Engineer: The target is chorismate mutase AroH: MVRGIRGAITVEEDTPEAIHQATRELLLKMLEANGIQSHEELAAIIFTVTEDLCSAFPAEAARQIGMHRVPLLSAREVPVPGSLPRVIRVLALWNADVPQEAVKHVYLREAVRLRPDLESAQ

The starting nanobody is: QLQLVESGGGLVQAGGSMRLSCAASGSISNYIMGWHRQAPGKQRELVAAILEGFTYYDDSVKGRFTISRDNTKNTVYLQMNSLKVEDTAVYYCARDDLSKSGYDYWGQGTQVTVSS

The predicted pose of the binder on its target:
């Protein structure tokens, strides 16, 4: 059974180190929150970045934590005017037999504004 | 409160090896554990992190250092090989707090000195 895990984090500046550090932080928190112990539990990870982040692929952060066999895709986020800037979003596809509503989604830094349980969430 | 106690530091010649241990007073299973270091006059930096089978290494130590854990002993290790003078620092163990960003539980540190 496949479950979707959502994550998002903001980045202070458009540099490779800042993008990779933020993405590593987010990925590790997503794994920790859901008790994921092996990259074999992940079917794929999709990353999006807002237009103001172009210095590095966030997917490289997954390789930096050992996800060499997990399919990774980096993409551009839809550029809706007025949306939160410098955001990395993650959708992880997880092979798990838990209910979808029991999955722990992770929103860090200013991306807490994107949580679905907030009235103003995107 | 969780307590973390580092051990295994000391003096070692360049090119040598050393193993640090971090004993936790509580469970480390399914928590992000990290080793940080602080050289004199520099900011504390993340050296390595581990979450179960996922590991991260700073580029300066990749291929030389290995982080590992023993959940039954609530202990995290840092095996340091091919040590360089630049590795001289106080090494700190840390555990991530799931309710907060970053590492919220820190050990007292252990000194590692690499002589030429």
């Amino acid at each position: 059974m496949v479950r979707g895990i959502r994550g998002a984090i903001t980045v202070e500046e458009d540099t490779p180190e800042a993008i990779h550090q933020a993405t590593r932080e987010l990925l590790l928190k997503m794994l920790e929150a859901n008790g994921i112990q092996s990259h074999e539990e992940l079917a794929a990870i999709i990353f999006t970045v807002t237009e103001d982040l172009c210095s590095a692929f966030p997917a490289e952060a997954a390789r930096q934590i050992g996800m060499h066999r997990v399919p990774l895709l980096s993409a551009r986020e839809v550029p809706v005017p007025g949306s939160l800037p410098r955001v990395i979003r993650v959708l992880a596809l997880w092979n798990a037999d838990v209910p979808q509503e029991a999955v722990k989604h992770v929103y860090l830094r200013e991306a807490v504004r994107l949580r679905p349980d907030l009235e103003s969430a995107q | 409160q969780l307590q973390l106690v580092e051990s295994g530091g000391g003096l070692v010649q360049a090119g040598g090896s050393m193993r640090l241990s971090c004993a936790a007073s509580g469970s480390i299973s399914n928590y992000i554990m990290g080793w940080h270091r602080q050289a004199p006059g520099k900011q504390r930096e993340l050296v390595a992190a581990i979450l179960e089978g996922f590991t991260y290494y700073d580029d300066s130590v990749k291929g030389r250092f290995t982080i590992s854990r023993d959940n039954t002993k609530n202990t995290v290790y840092l095996q340091m090989n091919s040590l360089k003078v630049e590795d001289t620092a106080v090494y700190y163990c840390a555990r991530d707090d799931l309710s907060k960003s970053g590492y919220d539980y820190w050990g007292q540190g252990t000194q590692v000195t690499v002589s030429s």

Analyst: All structures and outcomes here are computed predictions, untested by experiment.

Engineer: How does I32L+L51V+T55M+K100S do?

Analyst: It ranks worse than the starting design, which remains the baseline. There, binder Ile32 rests against target Leu28, Lys29 and Glu32, and binder Leu51 against target Leu28, Leu31 and Glu32. Binder Thr55 is peripheral, while the backbone of binder Lys100 hydrogen-bonds to target Lys29. Reshaping the aliphatic side chains may spoil their fit, but the candidate cannot be placed reliably.

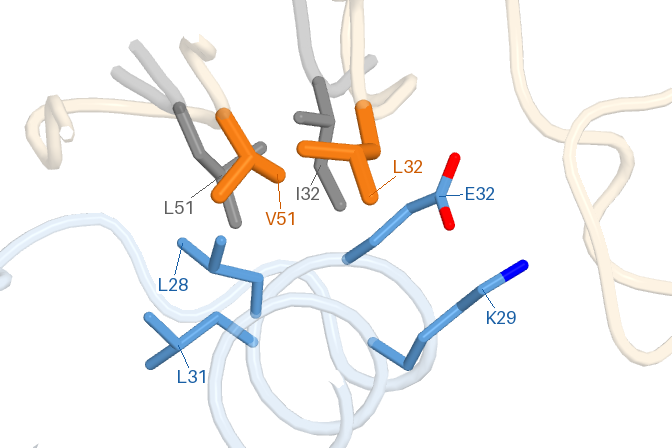
I32L+L51V beside target Leu28, Lys29, Leu31 and Glu32, with old side chains gray, new ones orange and target residues blue. These views use one predicted model apiece and draw its polar contacts as dashes; the text follows the consensus of the predictions, so the two can differ.

Engineer: What about F54L+Y56V?

Analyst: It ranks far worse. Binder Phe54 normally nestles among target Leu31, Ile36, Gln37, Ser38, His39 and Met67, and binder Tyr56 lies against target Arg24 and Gln64. No dependable pose emerges, perhaps because smaller side chains cannot cover the same surface as these rings.

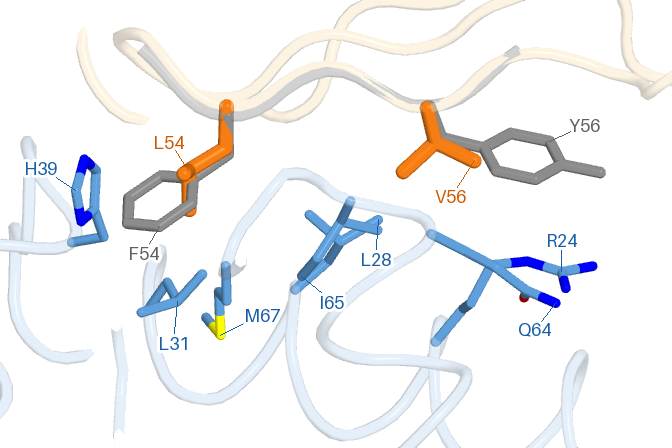
F54L+Y56V overlaid on the baseline pose, near target Arg24, Leu31, His39 and Gln64.

Engineer: And T55I+L98V?

Analyst: This ranks better and becomes the baseline. Binder Ile55 only grazes target Gln64, Ile65 and Gly66, as threonine does, and binder Val98 keeps leucine's contact with target Glu32. The contacts don't explain the gain.

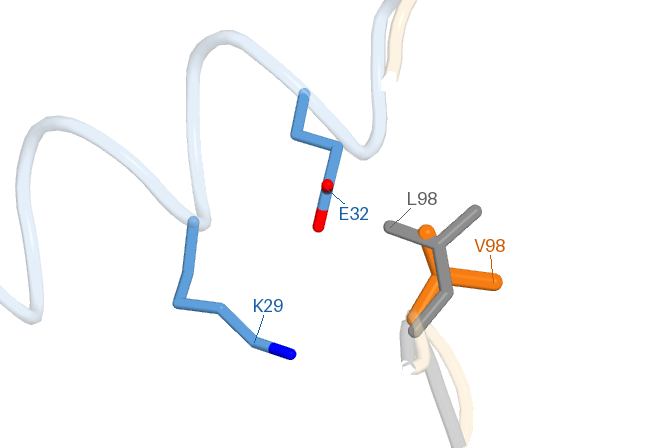
L98V beside target Lys29 and Glu32.

Engineer: What does Y31K+I32A+F54L+D97F do?

Analyst: It is predicted to destabilize the complex greatly. In the baseline, binder Tyr31 skims target Glu32, and the backbone of binder Asp97 bonds to target Lys29. Shrinking binder Ile32 and Phe54 probably sacrifices hydrophobic packing, though the new contacts are too uncertain to read.

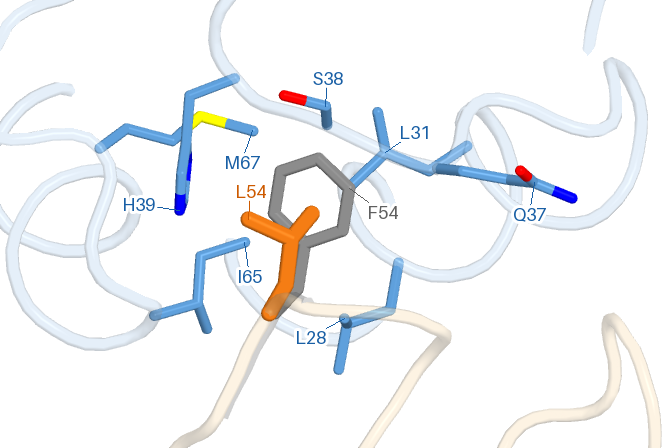
F54L overlaid on the baseline pose, near target Leu31, His39 and Met67.

Engineer: How about G53A+Y56F?

Analyst: It ranks far better, and both substitutions carry forward. Binder Gly53 only brushes target Gln37 in the baseline, whereas Ala53 recovers the starting design's backbone-to-backbone hydrogen bond with it and adds a backbone bond to target His39. Alanine is less flexible than glycine and may steady CDR2. Binder Phe56 keeps tyrosine's packing against target Arg24 and Gln64. Neither substitution can be credited alone.

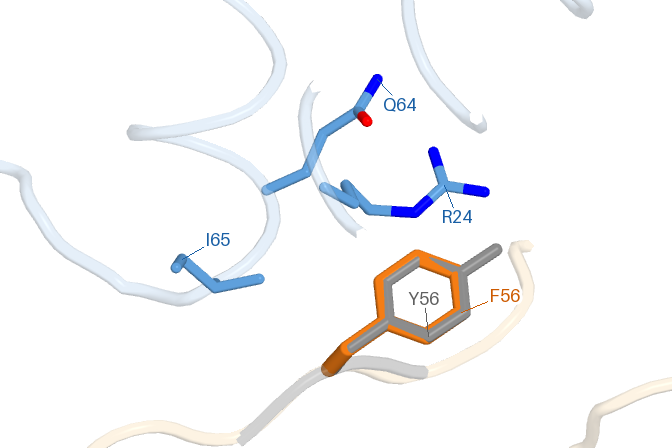
Y56F beside target Arg24, Gln64 and Ile65.

Engineer: What happens with F54L+V98T?

Analyst: The pair is predicted to be very harmful. Binder Phe54, which now also reaches target Leu42, loses its ring. Binder Val98, which touches target Glu32 and bonds through its backbone to target Lys29, turns more polar. The pose is unresolved, but the earlier F54L candidates point toward the missing ring.

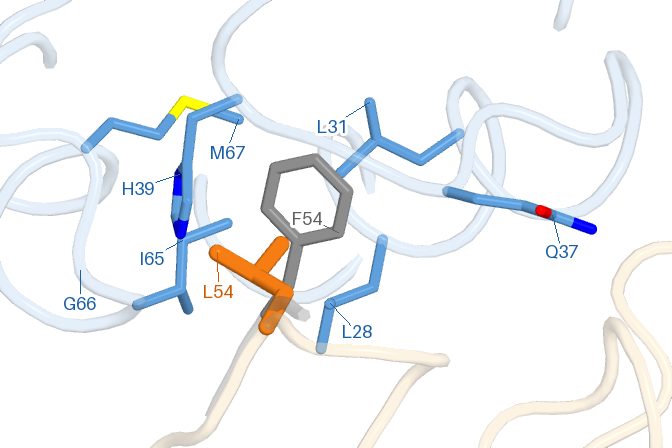
F54L overlaid on the baseline pose, near target Leu31, Gln37, His39 and Met67.

Engineer: And N30Y+F56Y?

Analyst: That ranks worse. Binder Tyr30 leans on target Gln37 without Asn30's hydrogen bond, and binder Phe54 loses its contact with that glutamine. Binder Tyr56 keeps its packing and gains a hydrogen bond to target Arg24, so a new bond does not guarantee a better candidate.

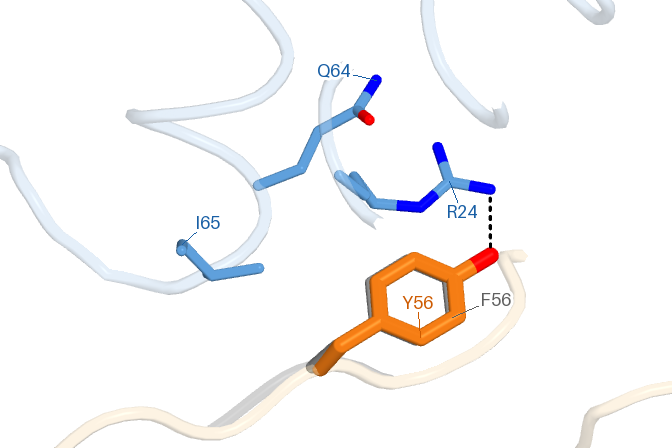
F56Y beside target Arg24, Gln64 and Ile65.

Engineer: Where does L51R+D96S land?

Analyst: It ranks far worse, with no trustworthy placement. Arginine brings bulk and charge to where binder Leu51 meets target Leu28 and Leu31, and serine cannot keep binder Asp96's salt bridge to target Lys29. Either could outweigh any relief from removing a negative charge near target Glu32.

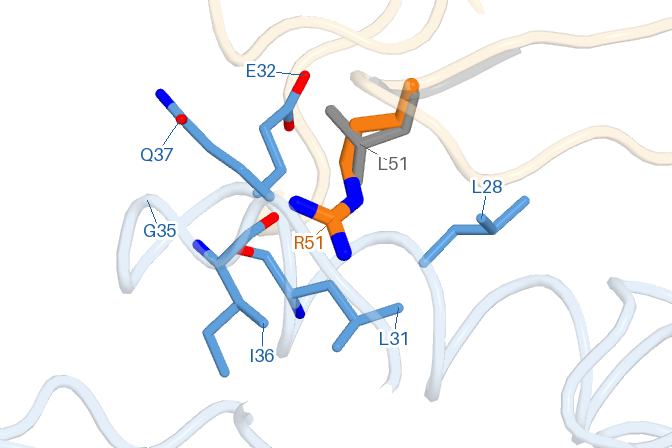
L51R overlaid on the baseline pose, near target Leu28, Leu31 and Glu32.

Engineer: What about F54Y+D96F+S99R+G102S?

Analyst: It is predicted to destabilize the complex severely. Binder Ser99 and Gly102 hardly reach target Lys29 and Glu25, respectively, so the other substitutions are likelier causes. Binder Tyr54 adds a hydroxyl at a partly hydrophobic site, and binder Phe96 cannot form the salt bridge. Without a reliable pose, this remains inference.

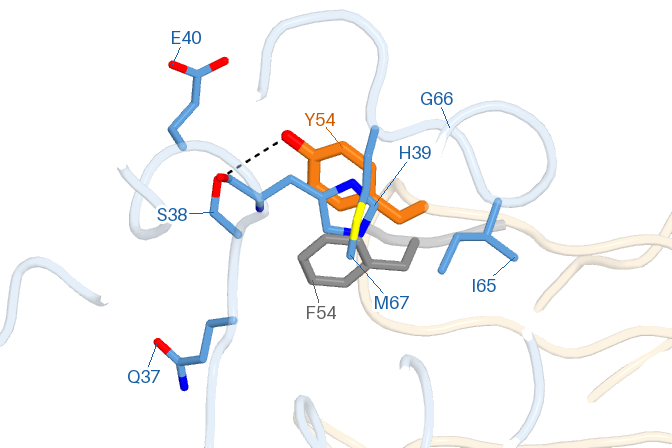
F54Y near target Gln37, Ser38, His39 and Met67.

Engineer: How does V98H+S101R compare?

Analyst: It is predicted to be harmless, ranking about the same, so the baseline stays. Binder His98 still touches target Glu32 but lacks valine's backbone bond to target Lys29. Binder Arg101 gives up serine's hydrogen bond to target Glu25 and merely skims Lys29. Those CDR3 bonds appear dispensable.

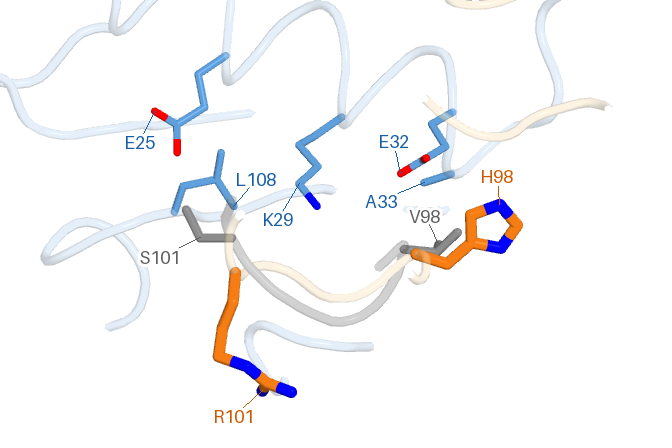
V98H+S101R near target Glu25, Lys29 and Glu32.

Engineer: And F54M+F56Y?

Analyst: This ranks far worse, and its pose is uncertain. Binder position 56 still offers a ring to target Arg24 and Gln64, while position 54 trades a flat ring for a flexible chain. Hydrophobicity alone may not suffice there, although F56Y could contribute.

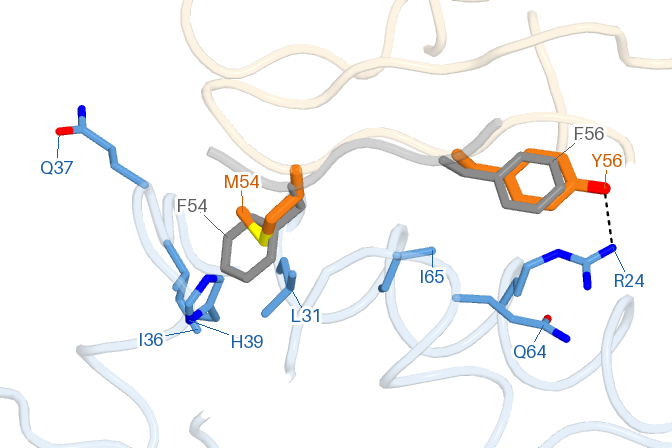
F54M+F56Y near target Arg24, Leu31, His39 and Gln64.

Engineer: What does N30G+F54M give?

Analyst: It is predicted to be very harmful. Binder Met54 reaches target Leu31, Gln37 and His39 but misses phenylalanine's contacts with Ile36, Ser38, Leu42 and Met67. Backbone bonds also vanish, from binder Ala53 to target Gln37 and His39 and from binder Ile55 to target Ile65, suggesting that the ring helps seat CDR2. Binder Gly30 also loses asparagine's bond to Gln37, and a new backbone bond from binder Gly102 to target Glu25 doesn't compensate.

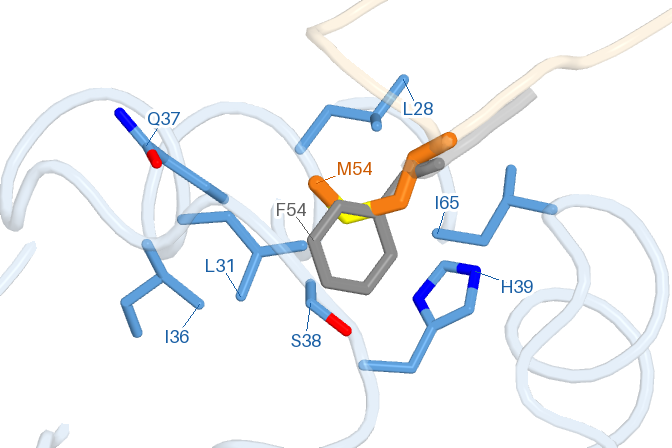
F54M near target Leu31, Ile36, Gln37 and His39.

Engineer: How about E52N+A53G?

Analyst: It ranks about level, leaving the baseline in place. Binder Asn52 keeps glutamate's contact with target Gln37 and adds a hydrogen bond to the backbone of target Ile36. Binder Gly53 retains the backbone bond to Gln37 but loses that to target His39. Gain and loss may cancel, or both may matter little.

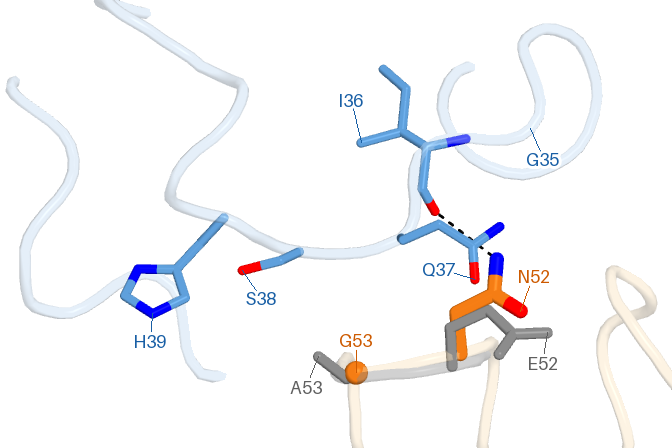
E52N+A53G beside target Ile36, Gln37 and His39.

Engineer: And F54Y+S101I?

Analyst: It ranks far worse, and no clear pose emerges. Isoleucine cannot make binder Ser101's bond to target Glu25, but that loss is tolerated in the S101R candidate. Suspicion falls on binder Tyr54, whose hydroxyl may be hard to bury near target Leu31 and Met67.

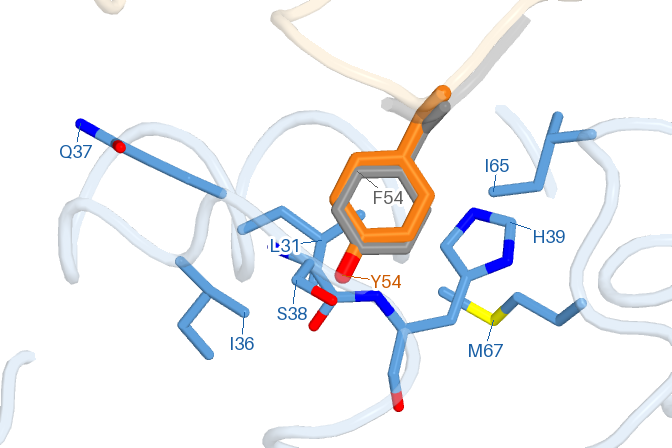
F54Y near target Leu31, Ile36, His39 and Met67.

Engineer: What happens with F56L+D97R?

Analyst: The pair is predicted to destabilize the complex greatly. Binder Leu56 touches target Arg24 but, unlike the ring, misses Gln64, while binder Arg97 preserves the backbone bond to target Lys29. The pose shifts, costing binder Ile55 its bond to target Ile65 and binder Asp96 its packing against Lys29. The lost ring or the reversed charge near that lysine could be responsible.

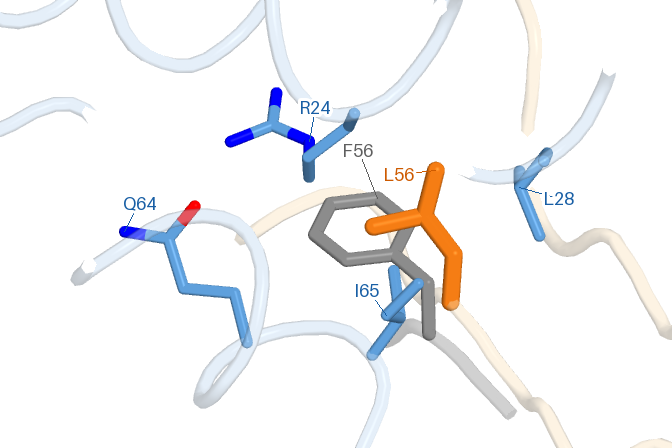
F56L near target Arg24, Leu28, Gln64 and Ile65.

Engineer: How does Y31K+E52N+I55E+F56Y do?

Analyst: It ranks better and becomes the baseline. Binder Asn52 again bonds to the backbone of target Ile36. The other new binder residues preserve old contacts: Lys31 grazes target Glu32, Glu55 pairs backbones with target Ile65, and Tyr56 rests on target Arg24 and Gln64.

Nearby, binder Asn30 switches its bond from target Gln37 to the backbone of Glu32, and binder Ala53 gains contact with target Ser38. Binder Phe54 and Asp96 lose packing against target Gln37 and Lys29, respectively. No single substitution can take the credit.

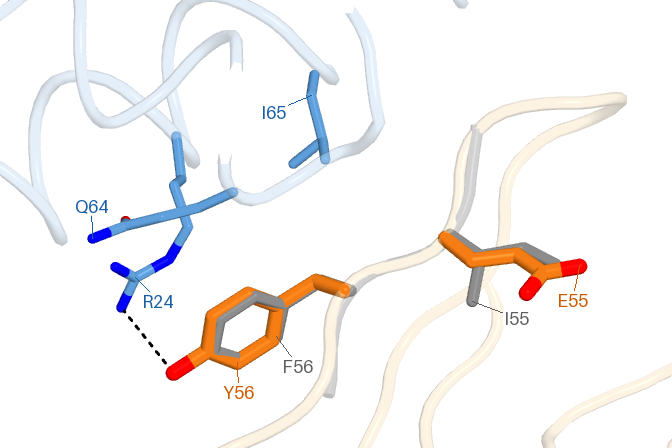
I55E+F56Y beside target Arg24, Gln64 and Ile65.

Engineer: Which design is best overall?

Analyst: That candidate, which ranks far better than the start and has a confidently predicted interface. It carries Y31K+E52N+G53A+T55E+L98V: QLQLVESGGGLVQAGGSMRLSCAASGSISNKIMGWHRQAPGKQRELVAAILNAFEYYDDSVKGRFTISRDNTKNTVYLQMNSLKVEDTAVYYCARDDVSKSGYDYWGQGTQVTVSS

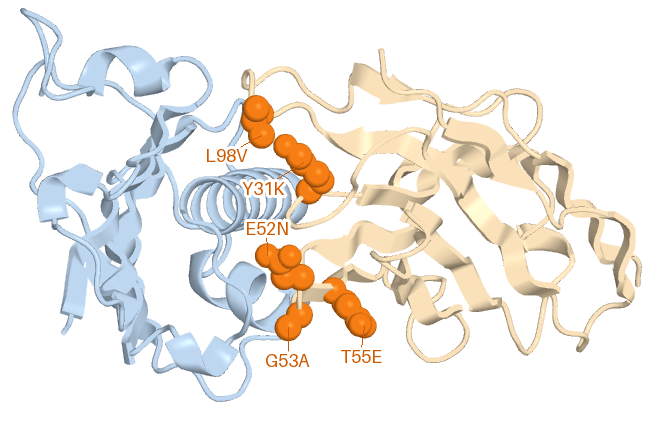
The final complex, with the target pale blue, the binder pale orange and side chains that differ from the start as orange spheres.

Engineer: What does this target want from a binder?

Analyst: The predictions favor phenylalanine at binder position 54, set among target Leu31, Ile36, Ser38, His39 and Met67. Every candidate with leucine, methionine or tyrosine there ranks far worse, though each carries other substitutions. Around it, binder Asn52, a small residue at 53 and the backbone at 55 hydrogen-bond to the target, and position 56 suits either phenylalanine or tyrosine against target Arg24 and Gln64.

On thinner evidence, they favor aliphatic Ile32 and Leu51 of the binder against the target helix bearing Leu28, and binder Asp96 paired with target Lys29. Binder positions 31, 55, 98 and 101 tolerate some variety. The changes to avoid are replacing Phe54, removing the ring at 56, shrinking or charging the aliphatic pair, and giving up the aspartates at 96 and 97.